# Refining a nanobody against an archaeal SCP2 domain

The target is an SCP2 domain-containing protein from a Euryarchaeota archaeon. Its site is largely helical, with a neighboring loop and strand, and mixes hydrophobic with polar side chains.

Target sequence: MGSIADLLDELCPEIEAQLKPNLHGIFGGVIRGYLPQAWAFKTETETVTLDVNTEGSVSLRSGGSPNPDVLVKGSFDALSAALSIRNPTNVPAGSIKATPLTSKGNMAFQFLRNRFGL

Starting nanobody (VHH): QVQLQESGGGLVQAGGSLRLSCAASGTLGGNSVFGWYRQAPGKEREFVATITRDGGANYADSVKGRFTISRDNAKNTVYLQMNSLKPEDTAVYYCAVLVLGPERGKFFSIYWGQGTQVTVSS

A model of the two together, with the target as the first chain:
Amino acid sequence: MGSIADLLDELCPEIEAQLKPNLHGIFGGVIRGYLPQAWAFKTETETVTLDVNTEGSVSLRSGGSPNPDVLVKGSFDALSAALSIRNPTNVPAGSIKATPLTSKGNMAFQFLRNRFGL
Amino acid sequence: QVQLQESGGGLVQAGGSLRLSCAASGTLGGNSVFGWYRQAPGKEREFVATITRDGGANYADSVKGRFTISRDNAKNTVYLQMNSLKPEDTAVYYCAVLVLGPERGKFFSIYWGQGTQVTVSS
Repeated sequence: MGSIADLLDELCPEIEAQLKPNLHGIFGGVIRGYLPQAWAFKTETETVTLDVNTEGSVSLRSGGSPNPDVLVKGSFDALSAALSIRNPTNVPAGSIKATPLTSKGNMAFQFLRNRFGL
Repeated sequence: QVQLQESGGGLVQAGGSLRLSCAASGTLGGNSVFGWYRQAPGKEREFVATITRDGGANYADSVKGRFTISRDNAKNTVYLQMNSLKPEDTAVYYCAVLVLGPERGKFFSIYWGQGTQVTVSS
């Protein structure tokens, strides 16, 4: 059983590529209004937090955030399937639960739902 | 696909007013943000205004108090009322729409209009 940190590490450049070019465009002010973000991903054995700062840079840290914007819970296998770019999601209904915890997280929740096929 | 069509540009004397319109075709979904930006010859493009679906508006400092953005959600149309126009407002004005969560794997997509010329003579 691997670590979701490795899978989330592959997601980091995807997020940066969508955010950074647009932070200085016409919608930069709107996009910055959703930043920073902290997304906590929790499995049976670990929690890894993905942080997006106000400049659109993405980093990972071990463990939870005291105030995450979104909490994503699932087994390692479910999250691995959903996070894999090579294998489009084949995730049974209810096997991943994404819960927005802040108003900023609610917008990120829409992306997470689409990304995971929820 | 979303397509945007601007109208309402033209030539106006300083102190005058113009109203720009931008109609979106296609489906925007529940979460969209319209915006206007402008670009004068030889200058970098400049943010002008944005408006959320719920009516929350933001303006560049250079236009605050003179320009008003509004939207008609039933018509998928955004407007820019430009009052007290100055020669410095001369530019091509572009509308754009940011659509949140438009498809799998994307946070947003941005669709752009073709632009409409606004010329303010002194």

All structures and outcomes here are computed from a prediction model, and none is measured. Numbering is sequential along each chain, and changed residues always belong to the binder.

The nanobody initially engages mostly through CDR3, with help from CDR1, CDR2 and the framework. Each step is compared with the reference, the best design so far, and its changes carry forward only if it becomes the new reference.

## Step 1: Leu100Ile

The calculation is essentially indifferent to Leu100Ile, so the reference stays. Both side chains rest against target Met107, suggesting that this CDR3 position accepts either branching pattern.

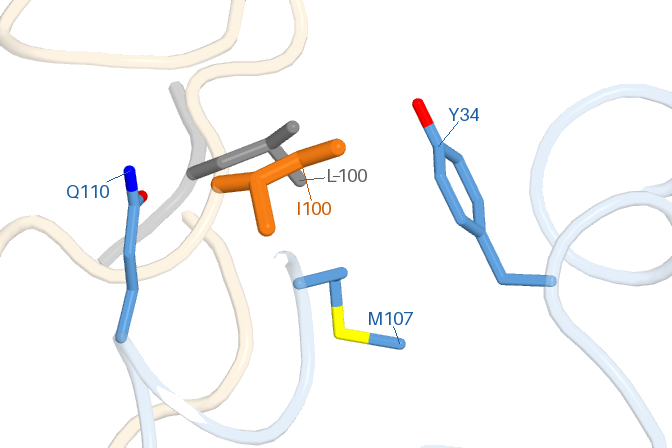
Leu100Ile beside target Tyr34, Met107 and Gln110, with the old side chain gray, the new one orange and target residues blue. Here and below, any dashes link polar atoms that lie close in one sampled model; the text follows the consensus of the predictions, so the two can differ.

## Step 2: Gly101Arg + Lys106His + Ile110Glu

These CDR3 changes are strongly disfavored, leaving no reliable binding mode. In the reference, the Gly101 backbone hydrogen-bonds to target Asn114, Lys106 is peripheral, and Ile110 lies against target Phe27. A carboxylate beside that ring is plausibly costly, though crowding by arginine could also contribute.

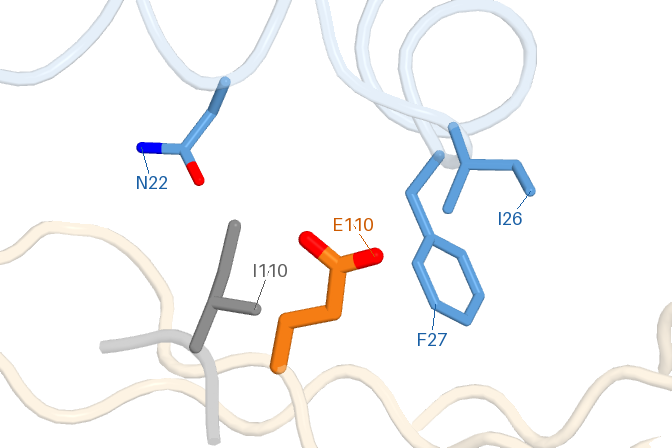
Ile110Glu with target Asn22, Ile26 and Phe27.

## Step 3: Phe107Leu

Phe107Leu, in CDR3, is expected to help greatly and becomes the reference. Phenylalanine contacts target Ile15, Gln18, Trp39 and Phe111. Leucine keeps Phe111 and the backbone hydrogen bond to Gln18, while shifting its other packing to target Leu19, Met107 and Ala108. The smaller, flexible side chain probably seats better among these helices.

Elsewhere, binder Tyr37 replaces Thr50 against target Phe27, and binder Arg104 gains hydrogen bonds to the target backbone at Ile85 and Arg86.

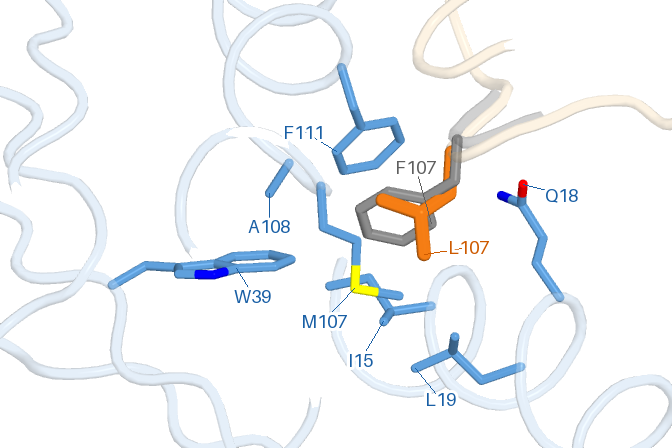
Phe107Leu among target Ile15, Gln18, Leu19, Trp39, Met107, Ala108 and Phe111.

## Step 4: Thr50Ile + Leu100Met + Lys106Leu

The calculation disfavors this combination. Met100 keeps target Met107 and adds Tyr34, while positions 50 (CDR2) and 106 remain marginal. However, the contacts that binder Tyr37 and Arg104 gained in step 3 disappear, perhaps outweighing the added packing.

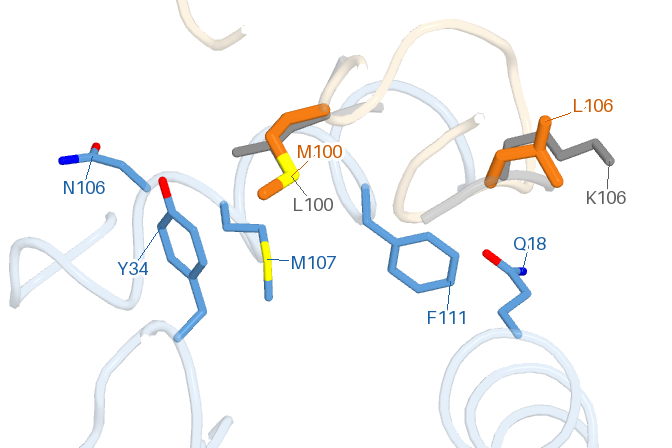
Leu100Met + Lys106Leu near target Gln18, Tyr34, Met107 and Phe111.

## Step 5: Leu98Arg

On its own, Leu98Arg is expected to hurt severely, and the model cannot place the nanobody with confidence. Leu98, in CDR3, sits against target Phe27 and Ile31. That hydrophobic surface likely offers nothing to offset burying a long, charged side chain.

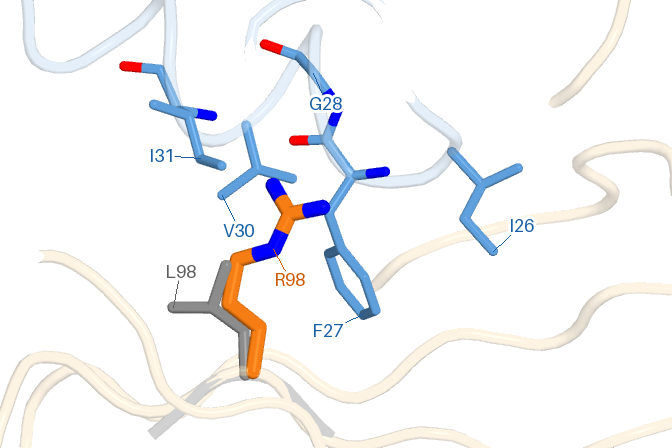
Leu98Arg overlaid on the reference pose, by target Phe27, Val30 and Ile31.

## Step 6: Leu98Met + Gly101Asn + Leu107Tyr

Together, these changes are heavily disfavored. Met98 preserves leucine's contacts, but Asn101 loses glycine's backbone hydrogen bond to target Asn114. Tyr107 leaves target Leu19, Met107, Ala108 and Phe111, hydrogen-bonding to Glu14 and touching Ile15 and Arg115 as the pose shifts. The larger, polar ring may fit leucine's pocket poorly, though its effect is not isolated.

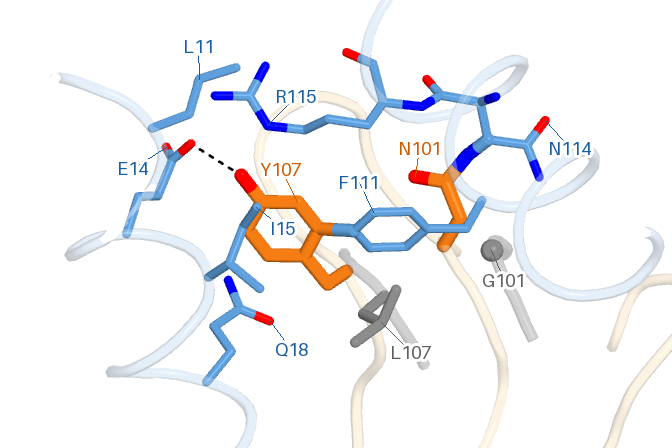
Leu107Tyr + Gly101Asn with target Glu14, Ile15, Gln18, Asn114 and Arg115.

## Step 7: Leu98Arg + Gly105Gln + Lys106Gly

This trio is also expected to hurt badly, with no dependable pose emerging. Arginine again replaces the leucine facing target Phe27 and Ile31, which was enough by itself in step 5. We therefore learn little about Lys106 or Gly105, whose backbone hydrogen-bonds to target Gln18 in the reference.

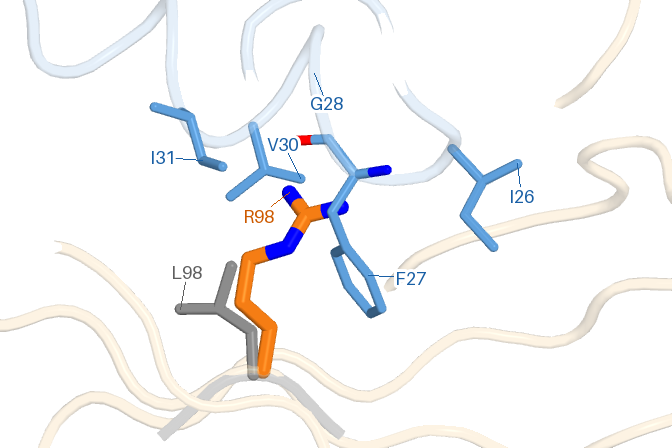
Leu98Arg superimposed on the reference pose, near target Phe27, Val30 and Ile31.

## Step 8: Leu100Ile + Leu107Ile + Ile110Leu

Though conservative, these swaps are disfavored. Ile100 still meets target Met107, and Leu110 still meets target Phe27. Ile107 gains target Ile15 but gives up Met107 and Ala108. Branching nearer the backbone may suit this pocket less well, although position 110 could share the blame.

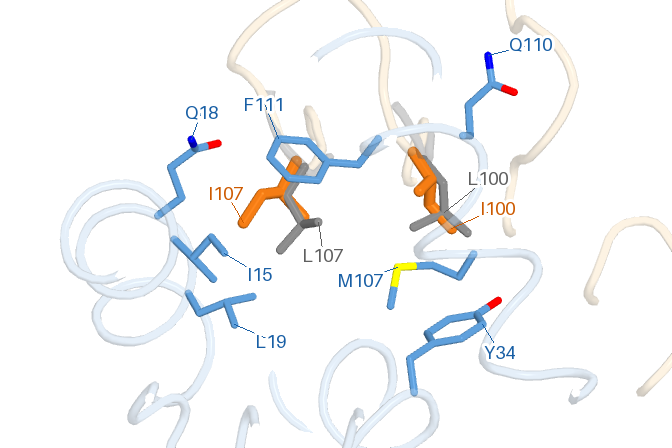
Leu107Ile + Leu100Ile with target Ile15, Leu19, Tyr34, Met107 and Phe111.

## Step 9: Gly35Ala + Arg104Phe + Leu107Ala

The calculation disfavors this set by a wide margin. Ala35, in CDR1, gains packing against target Phe27. But Phe104 loses arginine's hydrogen bonds to the target backbone at Ile85, Arg86, Asn114 and Arg115, and Ala107 retains only its backbone bond to target Gln18. The emptied pocket and the lost polar contacts could both matter.

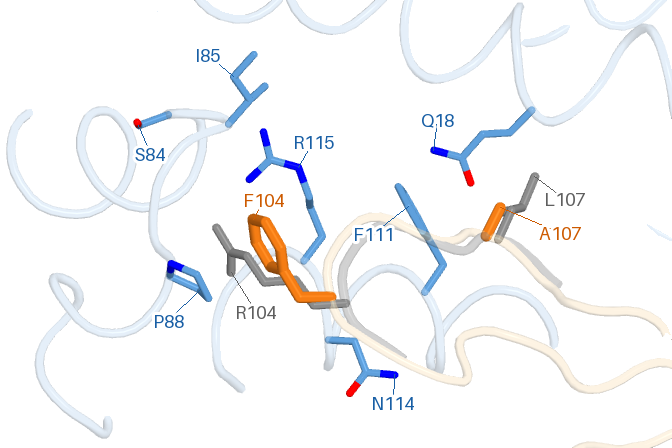
Arg104Phe + Leu107Ala near target Gln18, Ile85, Pro88, Phe111 and Arg115.

## Step 10: Gly35Lys + Leu100Ile + Pro102Ser

These changes are favored and form the new reference. Where glycine only grazed target Phe27, Lys35 lies against it and hydrogen-bonds to the backbone of target Ile26. Lysine suits both roles, having a hydrocarbon stem and a polar tip.

Ile100 adds target Tyr34 and Gln110, Ser102 in CDR3 brushes target Asn114, and Leu107 reaches target Trp39. The step 3 gains of binder Tyr37 and Arg104 vanish again, so they appear dispensable. Lys35 is a plausible driver but is never tested alone.

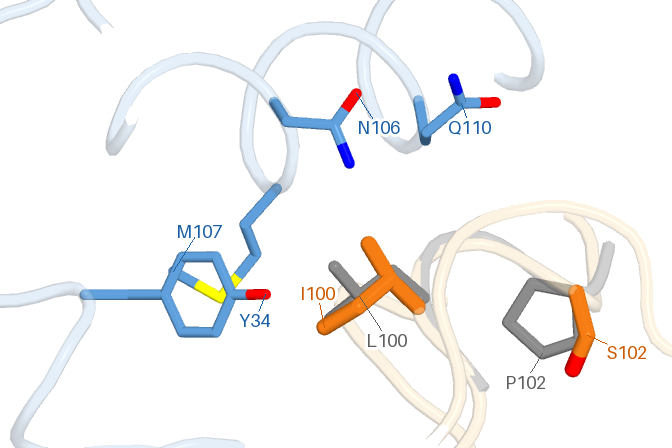
Leu100Ile + Pro102Ser beside target Tyr34, Asn106, Met107 and Gln110.

## Step 11: Glu103Arg + Leu107Val + Phe108Tyr

A large penalty is expected from these CDR3 changes, and the predicted placement becomes unreliable. Glu103 only skims target Asn114, but reversing its charge may matter. Valine could underfill the Leu107 pocket, while tyrosine adds a hydroxyl where Phe108 meets target Asn22 and Ile31. These possibilities cannot be separated.

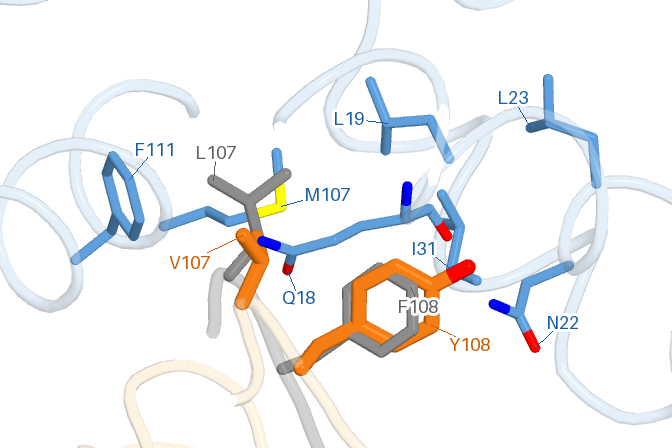
Leu107Val + Phe108Tyr overlaid on the reference pose, among target Leu19, Asn22, Ile31 and Phe111.

## Step 12: Thr50Ile

Thr50Ile is expected to make little difference and is not kept. Threonine has no consistent target contact here, and isoleucine just grazes target Val30, apparently too distant for its hydrophobicity to pay.

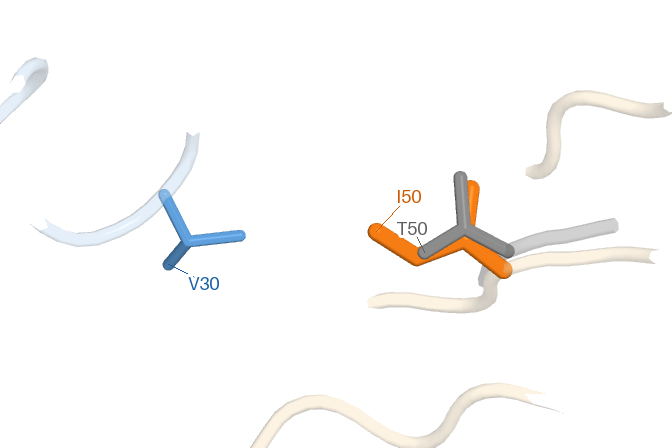
Thr50Ile near target Val30.

## Step 13: Gly105Ile + Phe108Met + Ile110Val

This combination is expected to hurt. Ile105 keeps the backbone bond to target Gln18 and adds Arg115, while Met108 and Val110 retain their predecessors' partners. Elsewhere, binder Arg104 gains contact with target Arg115, but Ile100 loses target Tyr34 and Gln110, and Leu107 loses target Ile15. CDR3 may be sitting less snugly.

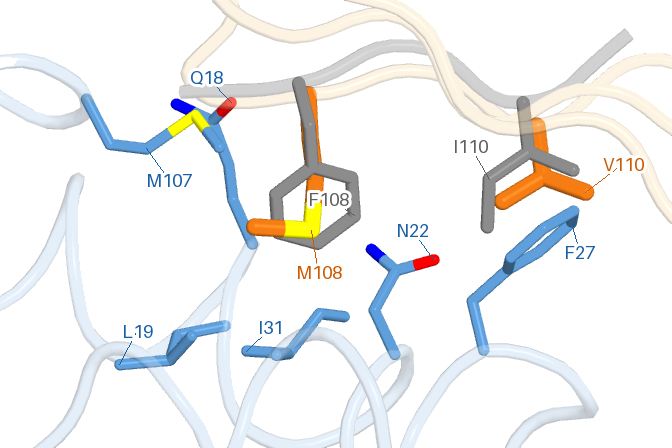
Phe108Met + Ile110Val with target Leu19, Asn22, Phe27 and Ile31.

## Step 14: Leu98Val + Lys106Arg + Ser109Asp

The calculation favors these CDR3 changes, making this the reference. Val98 stays on target Phe27 and trades Ile31 for Val30. Arg106 rests against target Gln18, which lysine hardly reached, while Asp109, like serine, makes no stable contact.

Binder Phe108 also gains target Gln18 and Leu19, although Gly101 loses its hydrogen bond to target Asn114. The shorter valine may let the loop settle closer, but no single change can be credited.

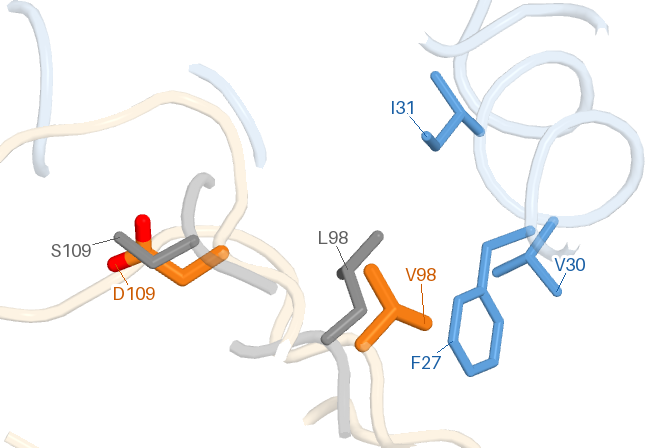
Leu98Val + Ser109Asp with target Phe27, Val30 and Ile31.

## Step 15: Val33Met + Ile100Met + Leu107Ala

These changes are sharply disfavored and yield no trustworthy complex. Methionines replace CDR1 Val33, against target Val30, and Ile100, against target Tyr34 and Met107. Alanine removes the side chain that spans target Ile15, Leu19, Trp39 and Phe111. As in step 9, vacating that pocket is a likely contributor.

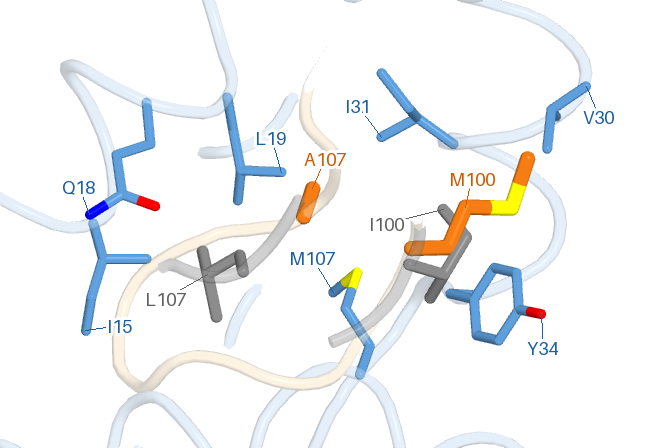
Leu107Ala + Ile100Met superimposed on the reference pose, near target Ile15, Leu19, Tyr34 and Met107.

## Step 16: Asn31Asp + Arg106Tyr + Leu107Thr

The calculation strongly disfavors this trio, and the nanobody docks differently. Asp31, in CDR1, forms a salt bridge with target Arg113, whereas asparagine only skimmed target Tyr34. Tyr106 leaves target Gln18 to hydrogen-bond with Ala98 and Gln110, and Thr107 abandons the pocket for target Lys97. The new polar contacts seemingly cannot replace the hydrophobic anchor.

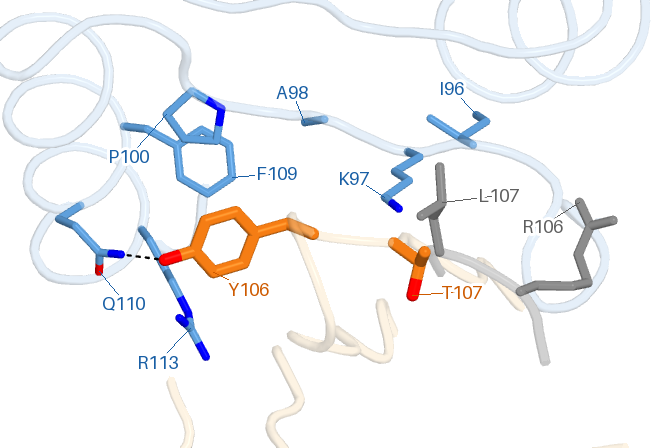
Leu107Thr + Arg106Tyr, with the old binder overlaid on the new pose, near target Lys97, Ala98, Pro100, Phe109 and Gln110.

## Step 17: Ile100Val + Ser102Thr + Ile110Thr

This set is expected to hurt substantially, leaving the pose uncertain. Valine shortens the side chain facing target Tyr34 and Met107, and Thr110 brings a hydroxyl to target Phe27. Either could weaken hydrophobic packing, while Ser102 has only a glancing contact to lose.

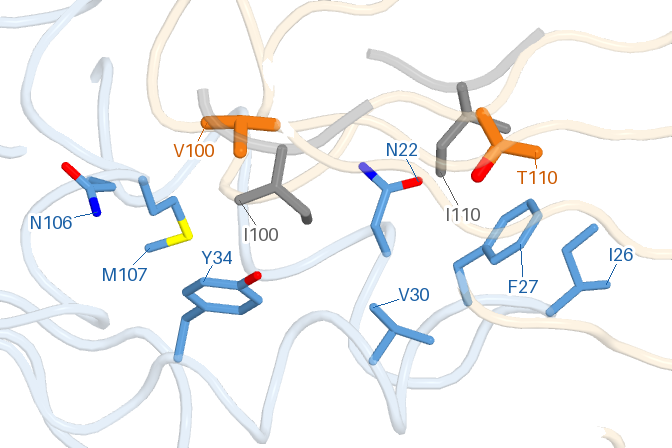
Ile100Val + Ile110Thr overlaid on the reference pose, by target Ile26, Phe27, Tyr34 and Met107.

## The resulting design

The best design comes from step 14 and carries Gly35Lys + Leu98Val + Leu100Ile + Pro102Ser + Lys106Arg + Phe107Leu + Ser109Asp. The calculation greatly favors it over the start and predicts its interface confidently.

Final sequence: QVQLQESGGGLVQAGGSLRLSCAASGTLGGNSVFKWYRQAPGKEREFVATITRDGGANYADSVKGRFTISRDNAKNTVYLQMNSLKPEDTAVYYCAVVVIGSERGRLFDIYWGQGTQVTVSS

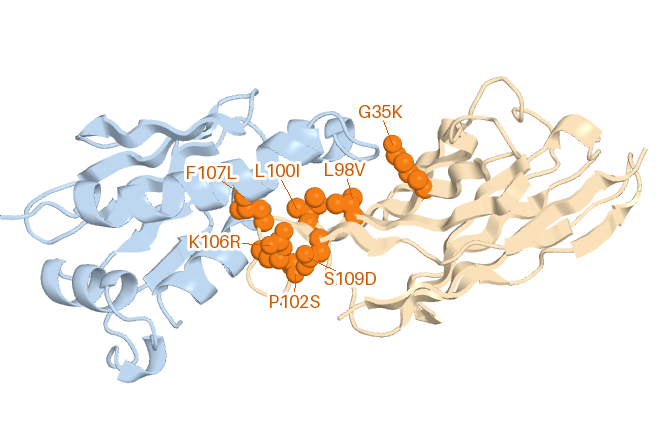
The final complex, with the target pale blue, the binder pale orange and side chains that differ from the start as orange spheres.

## What this target wants

The predictions favor leucine at binder position 107, filling the pocket lined by target Ile15, Leu19, Trp39, Met107, Ala108 and Phe111 while its backbone hydrogen-bonds to Gln18. Beside it, the best design uses Arg106 against target Gln18 and Phe108 against target Leu19, Asn22 and Ile31.

Around target Ile26, Phe27 and Val30, they favor hydrophobic cover from binder Val33, Tyr37, Ala96, Val98, Ile110 and Trp112. Binder Lys35 suggests that a charge can fit there when it finds a backbone partner. Position 100 accepts leucine or isoleucine against target Met107, while position 50 appears to offer little.

The predictions argue most directly against arginine at binder position 98 and phenylalanine at 107. Other replacements for Leu107, polar residues at 110 and replacements for Gly101 or Gly105 also fare poorly, though only in combinations, so those warnings are less certain.